Student: Which surface of the target, the DNA repair protein RadC from Bacilli, does this 92-residue minibinder have to cover?

The target sequence is MSVSYEKVVEIVRLKQVVCDSTLEIQKITSSFGIAQWLMDEIGNETQEVLMLLCLNTKNEVNSLSVVHRGTINQSIAHPRDIFQRAILSNATRICIAHNHPSGNPQPSEADKLFTERIKEAGDLLGISLLDHLVVTSNRYYSFRENGGL

The starting binder is SIRELLRRLEEKSGSLPSDGGWGRFLEKAEEWADSDNEDKRSLVIIIAALVELEFTPREKKKVLEVFIEDYEDEEVREIIEEMIRGLEEELQ

Backbone model:
């Protein structure tokens, strides 16, 4: 985990390639476990589950927690809830993740607005949002990979 | 833990104003750290972090302005508003 922040960010890009089309994809092997772990851990949940991954100064994942269960939107999943946990964990960086029970990993407009709020709050606190991962049982979407972070 | 954050906050509390929203918060901090009310506990955590990291008045104000929208408890919101007003006066 000595270079884990780049590994965390790069993990998710590889799994989105499992599709019906032919693509040339550069595999990033050092971080496969996190995306796979998230799909296994919450990808089959019947409601949305928001998870927070807190990283230390060495970009190692030091803690994992479920922040919220149920539909995620701006009125329910607040920067306060995420950052109070990050502060208690002495995090310098975070990654957030949630599942879509529908099986479609594409973020909604609510997901995009939520991500923007978390990024803004993180920038103010000096606790950077590295990525937001949307997972299903066998697919994922990374905001960082797709230019949203 | 929240208890450890509270202890460190208390060690540095002499650097904070003793009046207004800051004074009201400091008077309640120990009680609020143990409260069943999430808003009260959360404010203890956030303020302790701002103090420990030695945020400037401008930085504190920005953080509080972002986070106040997440608080529903009337007493907590009132204290945050007073904290913000005091910081605005310092920045003039």

Tutor: It is a mostly helical patch formed by two stretches of the target, H78 to L88 and R117 to G126. Hydrophobic residues such as F83, I87, L124 and L125 share it with charged ones such as R80, D81, R117 and E120. The structures and binding effects here are all predictions, not experimental findings. The starting binder has no reliable placement on the target, so its residues have no contacts we can trust.

Student: Then the start is our working design. What does swapping the binder's Y to Q at position 71 do?

Tutor: Y71 sits in a loop, and the swap is predicted to weaken binding. Glutamine can still form hydrogen bonds, so the missing ring may be what matters.

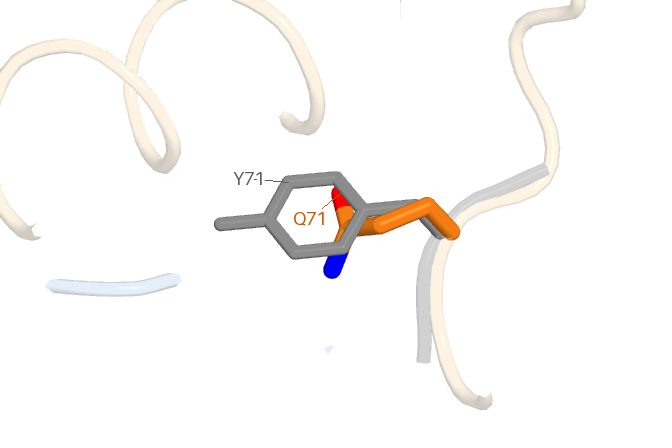
Y to Q at position 71, with the old side chain gray and the new one orange; target residues, blue in close-ups, are too distant to appear here. In every panel, a dashed line is a polar contact in that particular model; some don't hold up in repeat predictions, and the text doesn't count them.

Student: What about E to K at position 38 with F to Y at position 67?

Tutor: These lie in binder helices 3 and 4, and the mutant is predicted to bind more weakly than the start. One swap reverses a charge and the other adds a hydroxyl that is costly to bury. Either could be responsible.

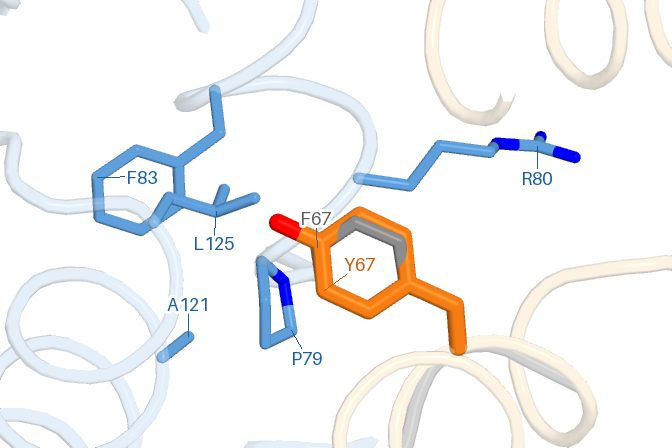
F to Y at position 67, with target P79, R80, F83, A121 and L125.

Student: And I to V at position 2 with I to Q at position 45?

Tutor: Replacing these isoleucines, in helices 1 and 3, is predicted to weaken binding. Both swaps remove hydrophobic surface, a possible cause, but their effects cannot be separated.

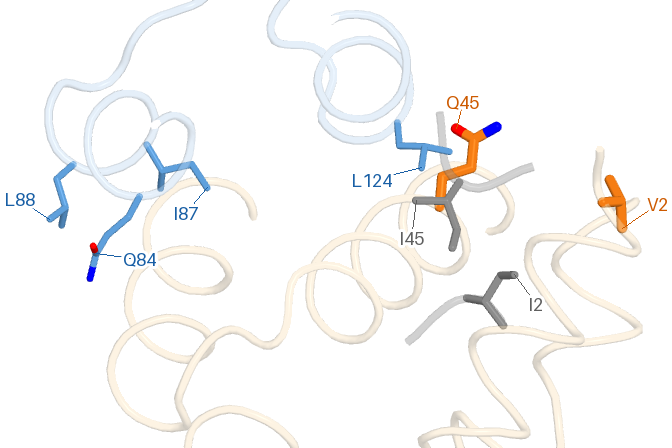
I to Q at position 45 and I to V at position 2, with target Q84, I87, L88 and L124.

Student: How does S to T at position 42 fare?

Tutor: S42 is in helix 3, and weaker binding is predicted. Threonine keeps the hydroxyl but branches next to the backbone, which might crowd its neighbours or strain the helix.

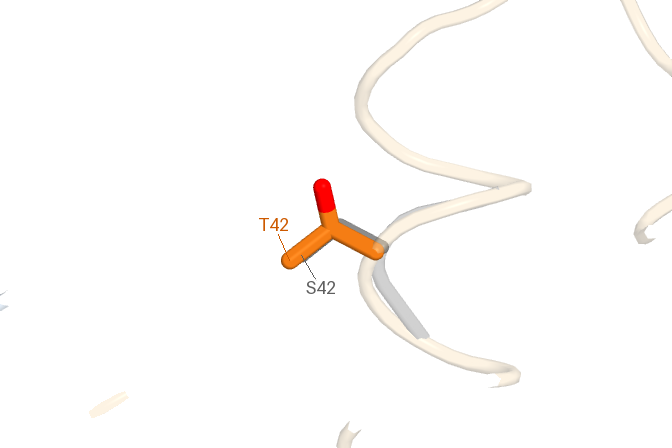
S to T at position 42, with no target residue near enough to draw.

Student: Suppose we swap D to N at position 70.

Tutor: This change in helix 4 is predicted to weaken binding. Asparagine has nearly the shape of aspartate, which suggests that the negative charge is useful.

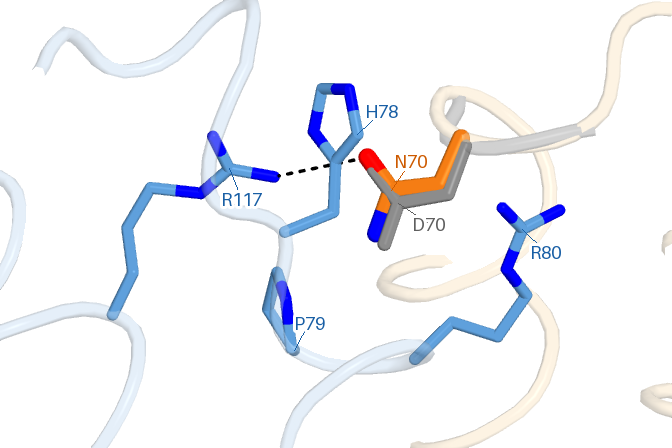
D to N at position 70, with target H78, P79, R80 and R117.

Student: What happens with K to I at position 62?

Tutor: K62 is also in helix 4, and the mutant is predicted to bind more weakly. A long, flexible, positive side chain becomes a branched hydrophobic one, so charge or reach may be missed.

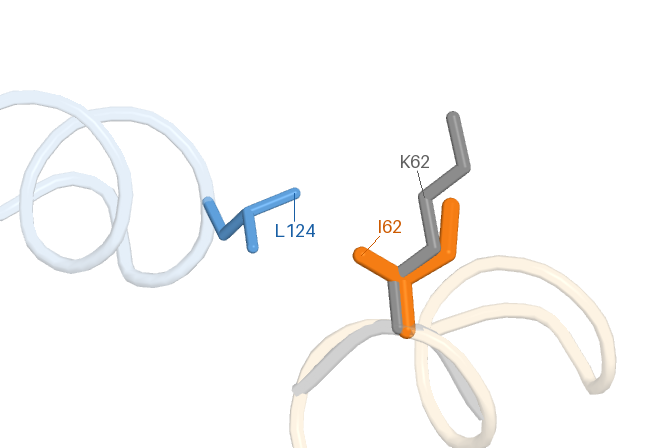
K to I at position 62, with target L124.

Student: And D to L at position 70?

Tutor: Leucine in place of the helix 4 aspartate is predicted to weaken binding. It suits helices well, but like asparagine it lacks a carboxylate, which again points toward charge.

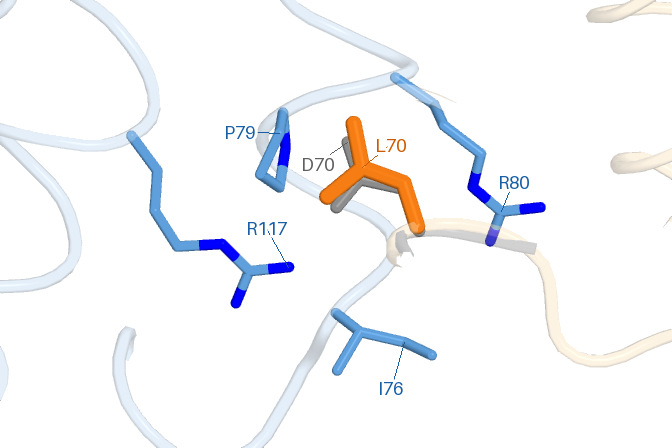
D to L at position 70, with target I76, P79, R80 and R117.

Student: What of D to Y at position 39 together with Y to W at position 71?

Tutor: D39 belongs to helix 3 and Y71 to the loop after helix 4. The pair is predicted to bind more weakly than the start. Lost charge or added aromatic bulk could explain it, but there are no dependable contacts to decide.

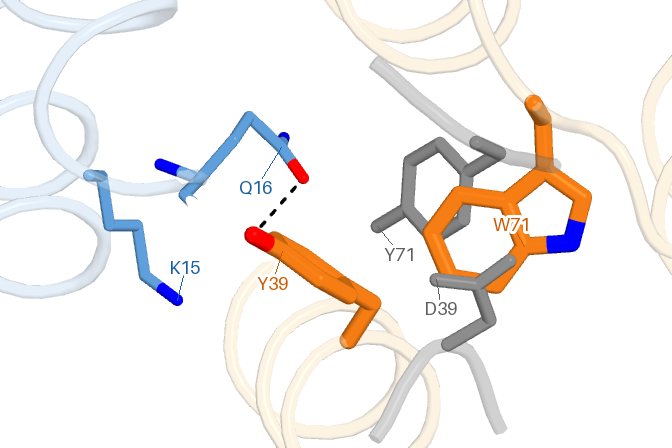
D to Y at position 39 and Y to W at position 71, with target K15 and Q16.

Student: How about L to F at position 5 and I to R at position 45?

Tutor: Both are aliphatic residues, in helices 1 and 3, and changing them is predicted to weaken binding. A rigid ring or a new charge might fit poorly where those side chains sit.

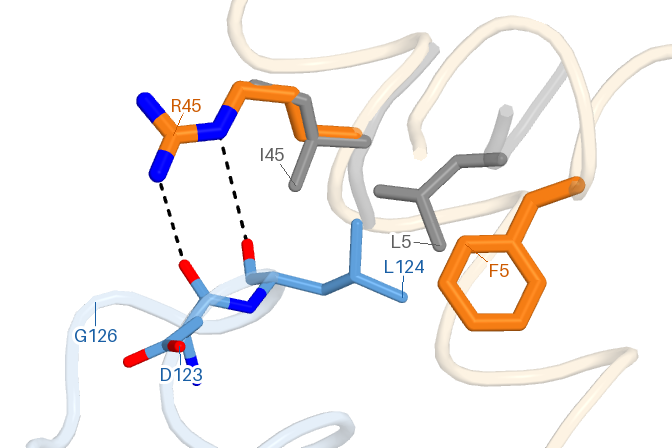
I to R at position 45 and L to F at position 5, with target D123, L124 and G126.

Student: What does L to V at position 5 do alone?

Tutor: Shortening this helix 1 residue is predicted to weaken binding. Valine is still hydrophobic, so leucine's particular shape or its greater preference for helices may count.

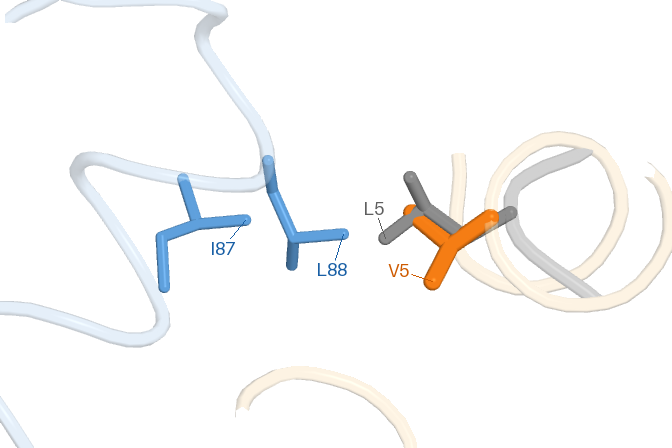
L to V at position 5, with target I87 and L88.

Student: Take I to L at position 45 with G to A at position 86.

Tutor: The positions are in helices 3 and 5, and the mutant is predicted to bind more weakly. Both swaps usually favor a helix, and no reliable contacts explain the result.

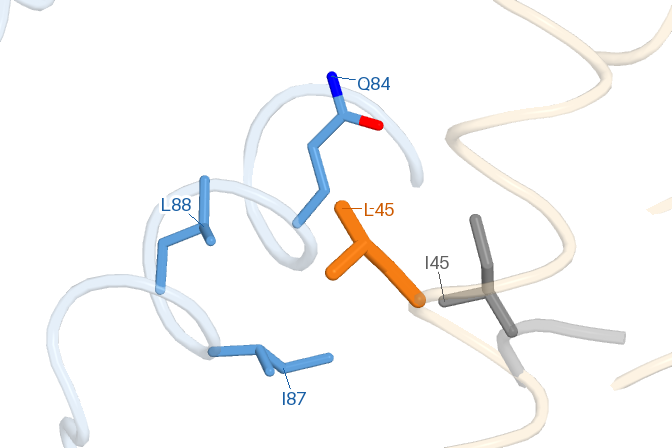
I to L at position 45, with target Q84, I87 and L88.

Student: And I to V at position 45 with A to I at position 49?

Tutor: They are one turn apart on helix 3. Weaker binding is predicted, perhaps because moving bulk along that face spoils its shape. Each swap at position 45 has come with a partner, so none can be blamed individually.

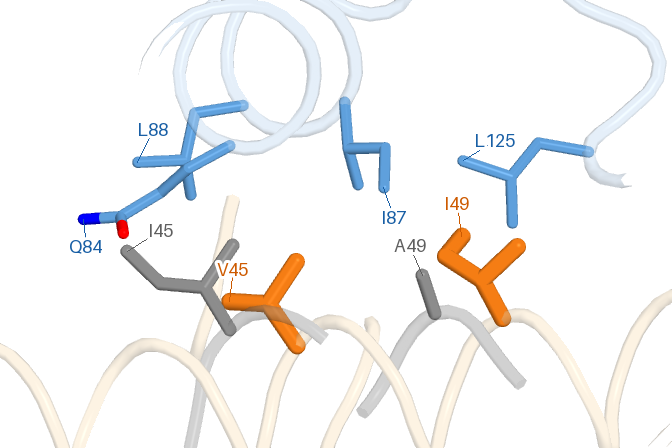
I to V at position 45 and A to I at position 49, with target Q84, I87, L88 and L125.

Student: What about K to T at position 62?

Tutor: Exchanging the helix 4 lysine for threonine is predicted to weaken binding, so the start remains the working design. Threonine and isoleucine are both shorter, uncharged and branched near the backbone, and any of those traits could hurt.

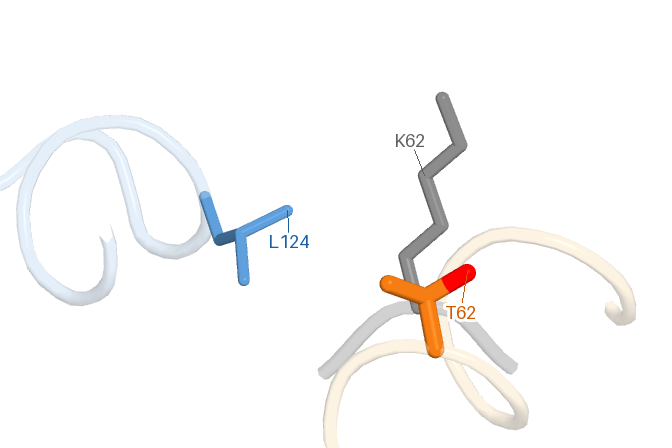
K to T at position 62, with target L124.

Student: How does F to L at position 55 fare?

Tutor: F55 lies in the loop between helices 3 and 4, with no established contacts. The mutant is predicted to bind far more tightly and becomes the working design. The binder now has a defined placement, yet L55 makes no lasting contact with the target, so its contacts do not explain the gain. The smaller side chain may let the neighbouring helices settle differently.

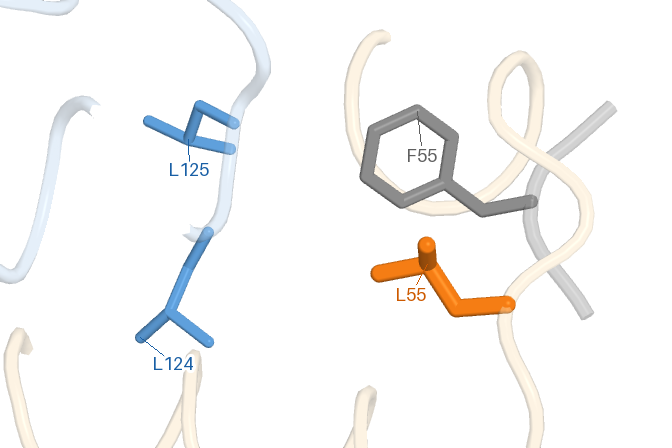
F to L at position 55, with target L124 and L125.

Student: With L55 in place, what does K to R at position 62 do?

Tutor: Binder K62 rests against target L124. The swap is predicted to leave binding about the same, and it is not kept. R62 retains that contact and adds a salt bridge to target E120. A long positive side chain of either kind seems to serve, and the bridge may gain little because water competes for both charges.

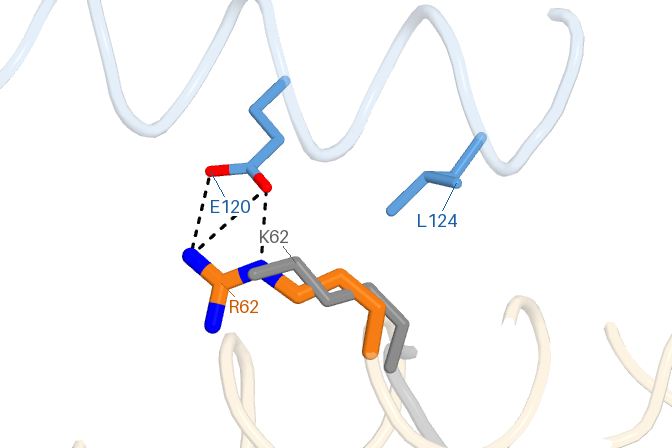
K to R at position 62, with target E120 and L124.

Student: And I to W at position 2 with D to G at position 39?

Tutor: Binder I2, in helix 1, only grazes target L88, while D39 forms a salt bridge with target R80. This mutant is predicted to bind far more weakly than the working design and is dropped. W2 still just brushes L88, and G39 hardly reaches R80.

Nearby contacts shift too. Binder S42 loses its packing against R80 and its hydrogen bond to target Q84, and leans on Q84 instead. Binder I46 meets R80, and binder E38 gains a salt bridge to target R85. Losing the D39 bridge and loosening helix 3 with glycine is a plausible cause, though the tryptophan may contribute.

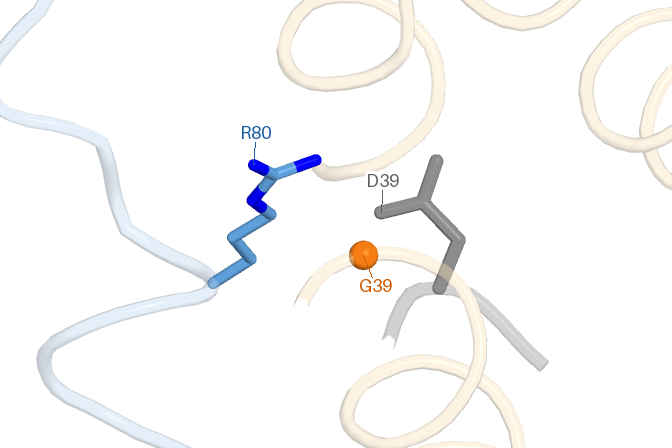
D to G at position 39, with target R80.

Student: What happens with L to A at position 50 and V to I at position 66?

Tutor: Binder L50, in helix 3, has no consistent target contact. V66, in helix 4, lies against target E120 and makes a backbone hydrogen bond to target R117. The pair is predicted to strengthen binding, and both swaps join the working design. I66 keeps those contacts and also reaches target A121, while A50 skims target L125. The extra carbon at 66 may fill a gap, or the smaller residue at 50 may allow a closer fit, but neither is tested alone.

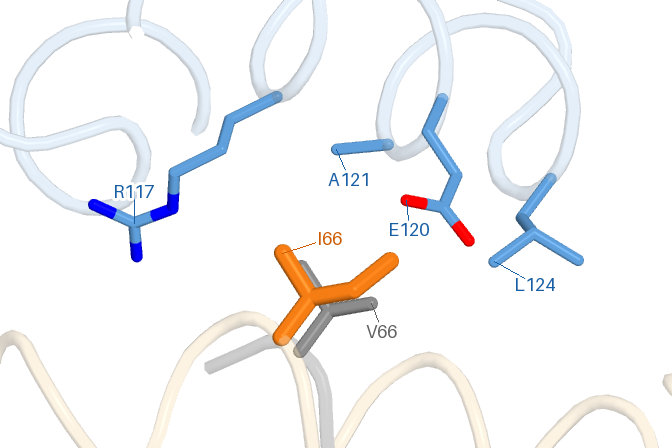
V to I at position 66, with target R117, E120, A121 and L124.

Student: What about D to G at position 19?

Tutor: D19 is a binder loop residue with no regular partner on the target. Predicted binding is essentially unchanged, so the working design keeps its aspartate. G19 finds no partner either, which probably explains the indifference.

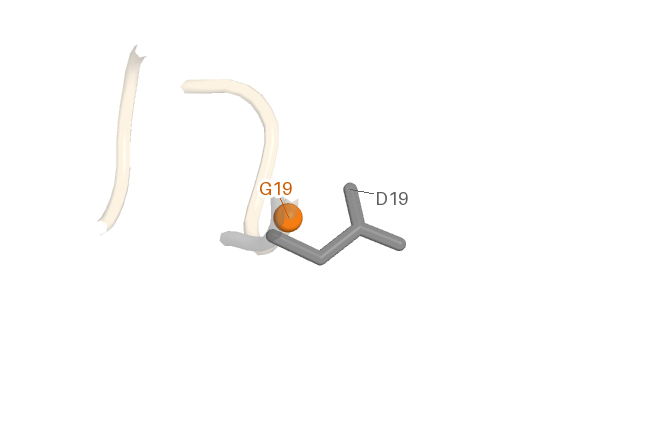
D to G at position 19, with no target residue close enough to show.

Student: Which design comes out best overall?

Tutor: It carries F to L at position 55, L to A at position 50 and V to I at position 66. It is predicted to bind far more tightly than the start, with a confidently modelled interface.

Its sequence is SIRELLRRLEEKSGSLPSDGGWGRFLEKAEEWADSDNEDKRSLVIIIAAAVELELTPREKKKVLEIFIEDYEDEEVREIIEEMIRGLEEELQ

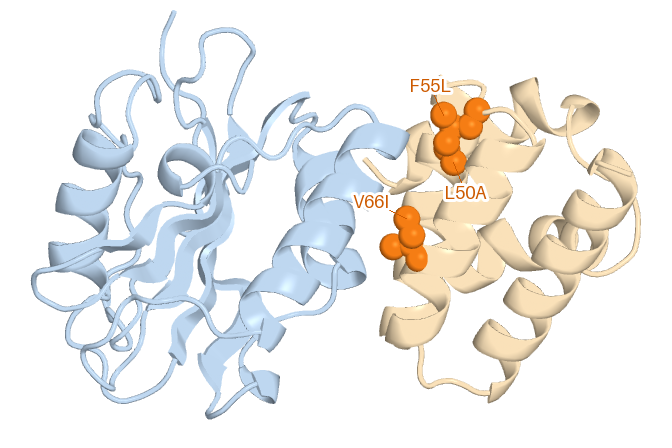
The final complex, with the target pale blue, the binder pale orange and the side chains that differ from the start as orange spheres.

Student: So what does this target want from a binder?

Tutor: The predictions favor hydrophobic packing flanked by polar contacts, carried mostly by binder helices 3 and 4. Binder L5, I45 and A49 gather on target I87, with I45 also covering Q84 and L88. Binder F67 sets its ring among target P79, R80, F83, A121 and L125, and binder L53 also meets L125. Target L124 is surrounded by binder E59, K62 and V63, while binder I66 covers target E120 and A121.

The target's arginines appear to favor acidic partners. Binder D39 pairs with R80, which binder S42, I46 and Y71 also press against. Binder D70 pairs with R117 and hydrogen bonds to target H78 and the R80 backbone, which may explain why both neutral replacements are predicted to weaken binding. Binder E38 and S42 hydrogen bond to target Q84, although E38 sits near the like charge of target D81.

The predictions therefore favor keeping aspartate at 70, serine at 42, leucine at 5, tyrosine at 71 and a long positive residue at 62, along with leucine at 55, whose large benefit seems indirect. On the less direct evidence of paired swaps, they favor D39, I45, F67 and the combination of A50 with I66. They argue against neutralizing the acids that face the arginines, removing the ring at 71, or putting side chains that branch next to the backbone at 5, 42 or 62.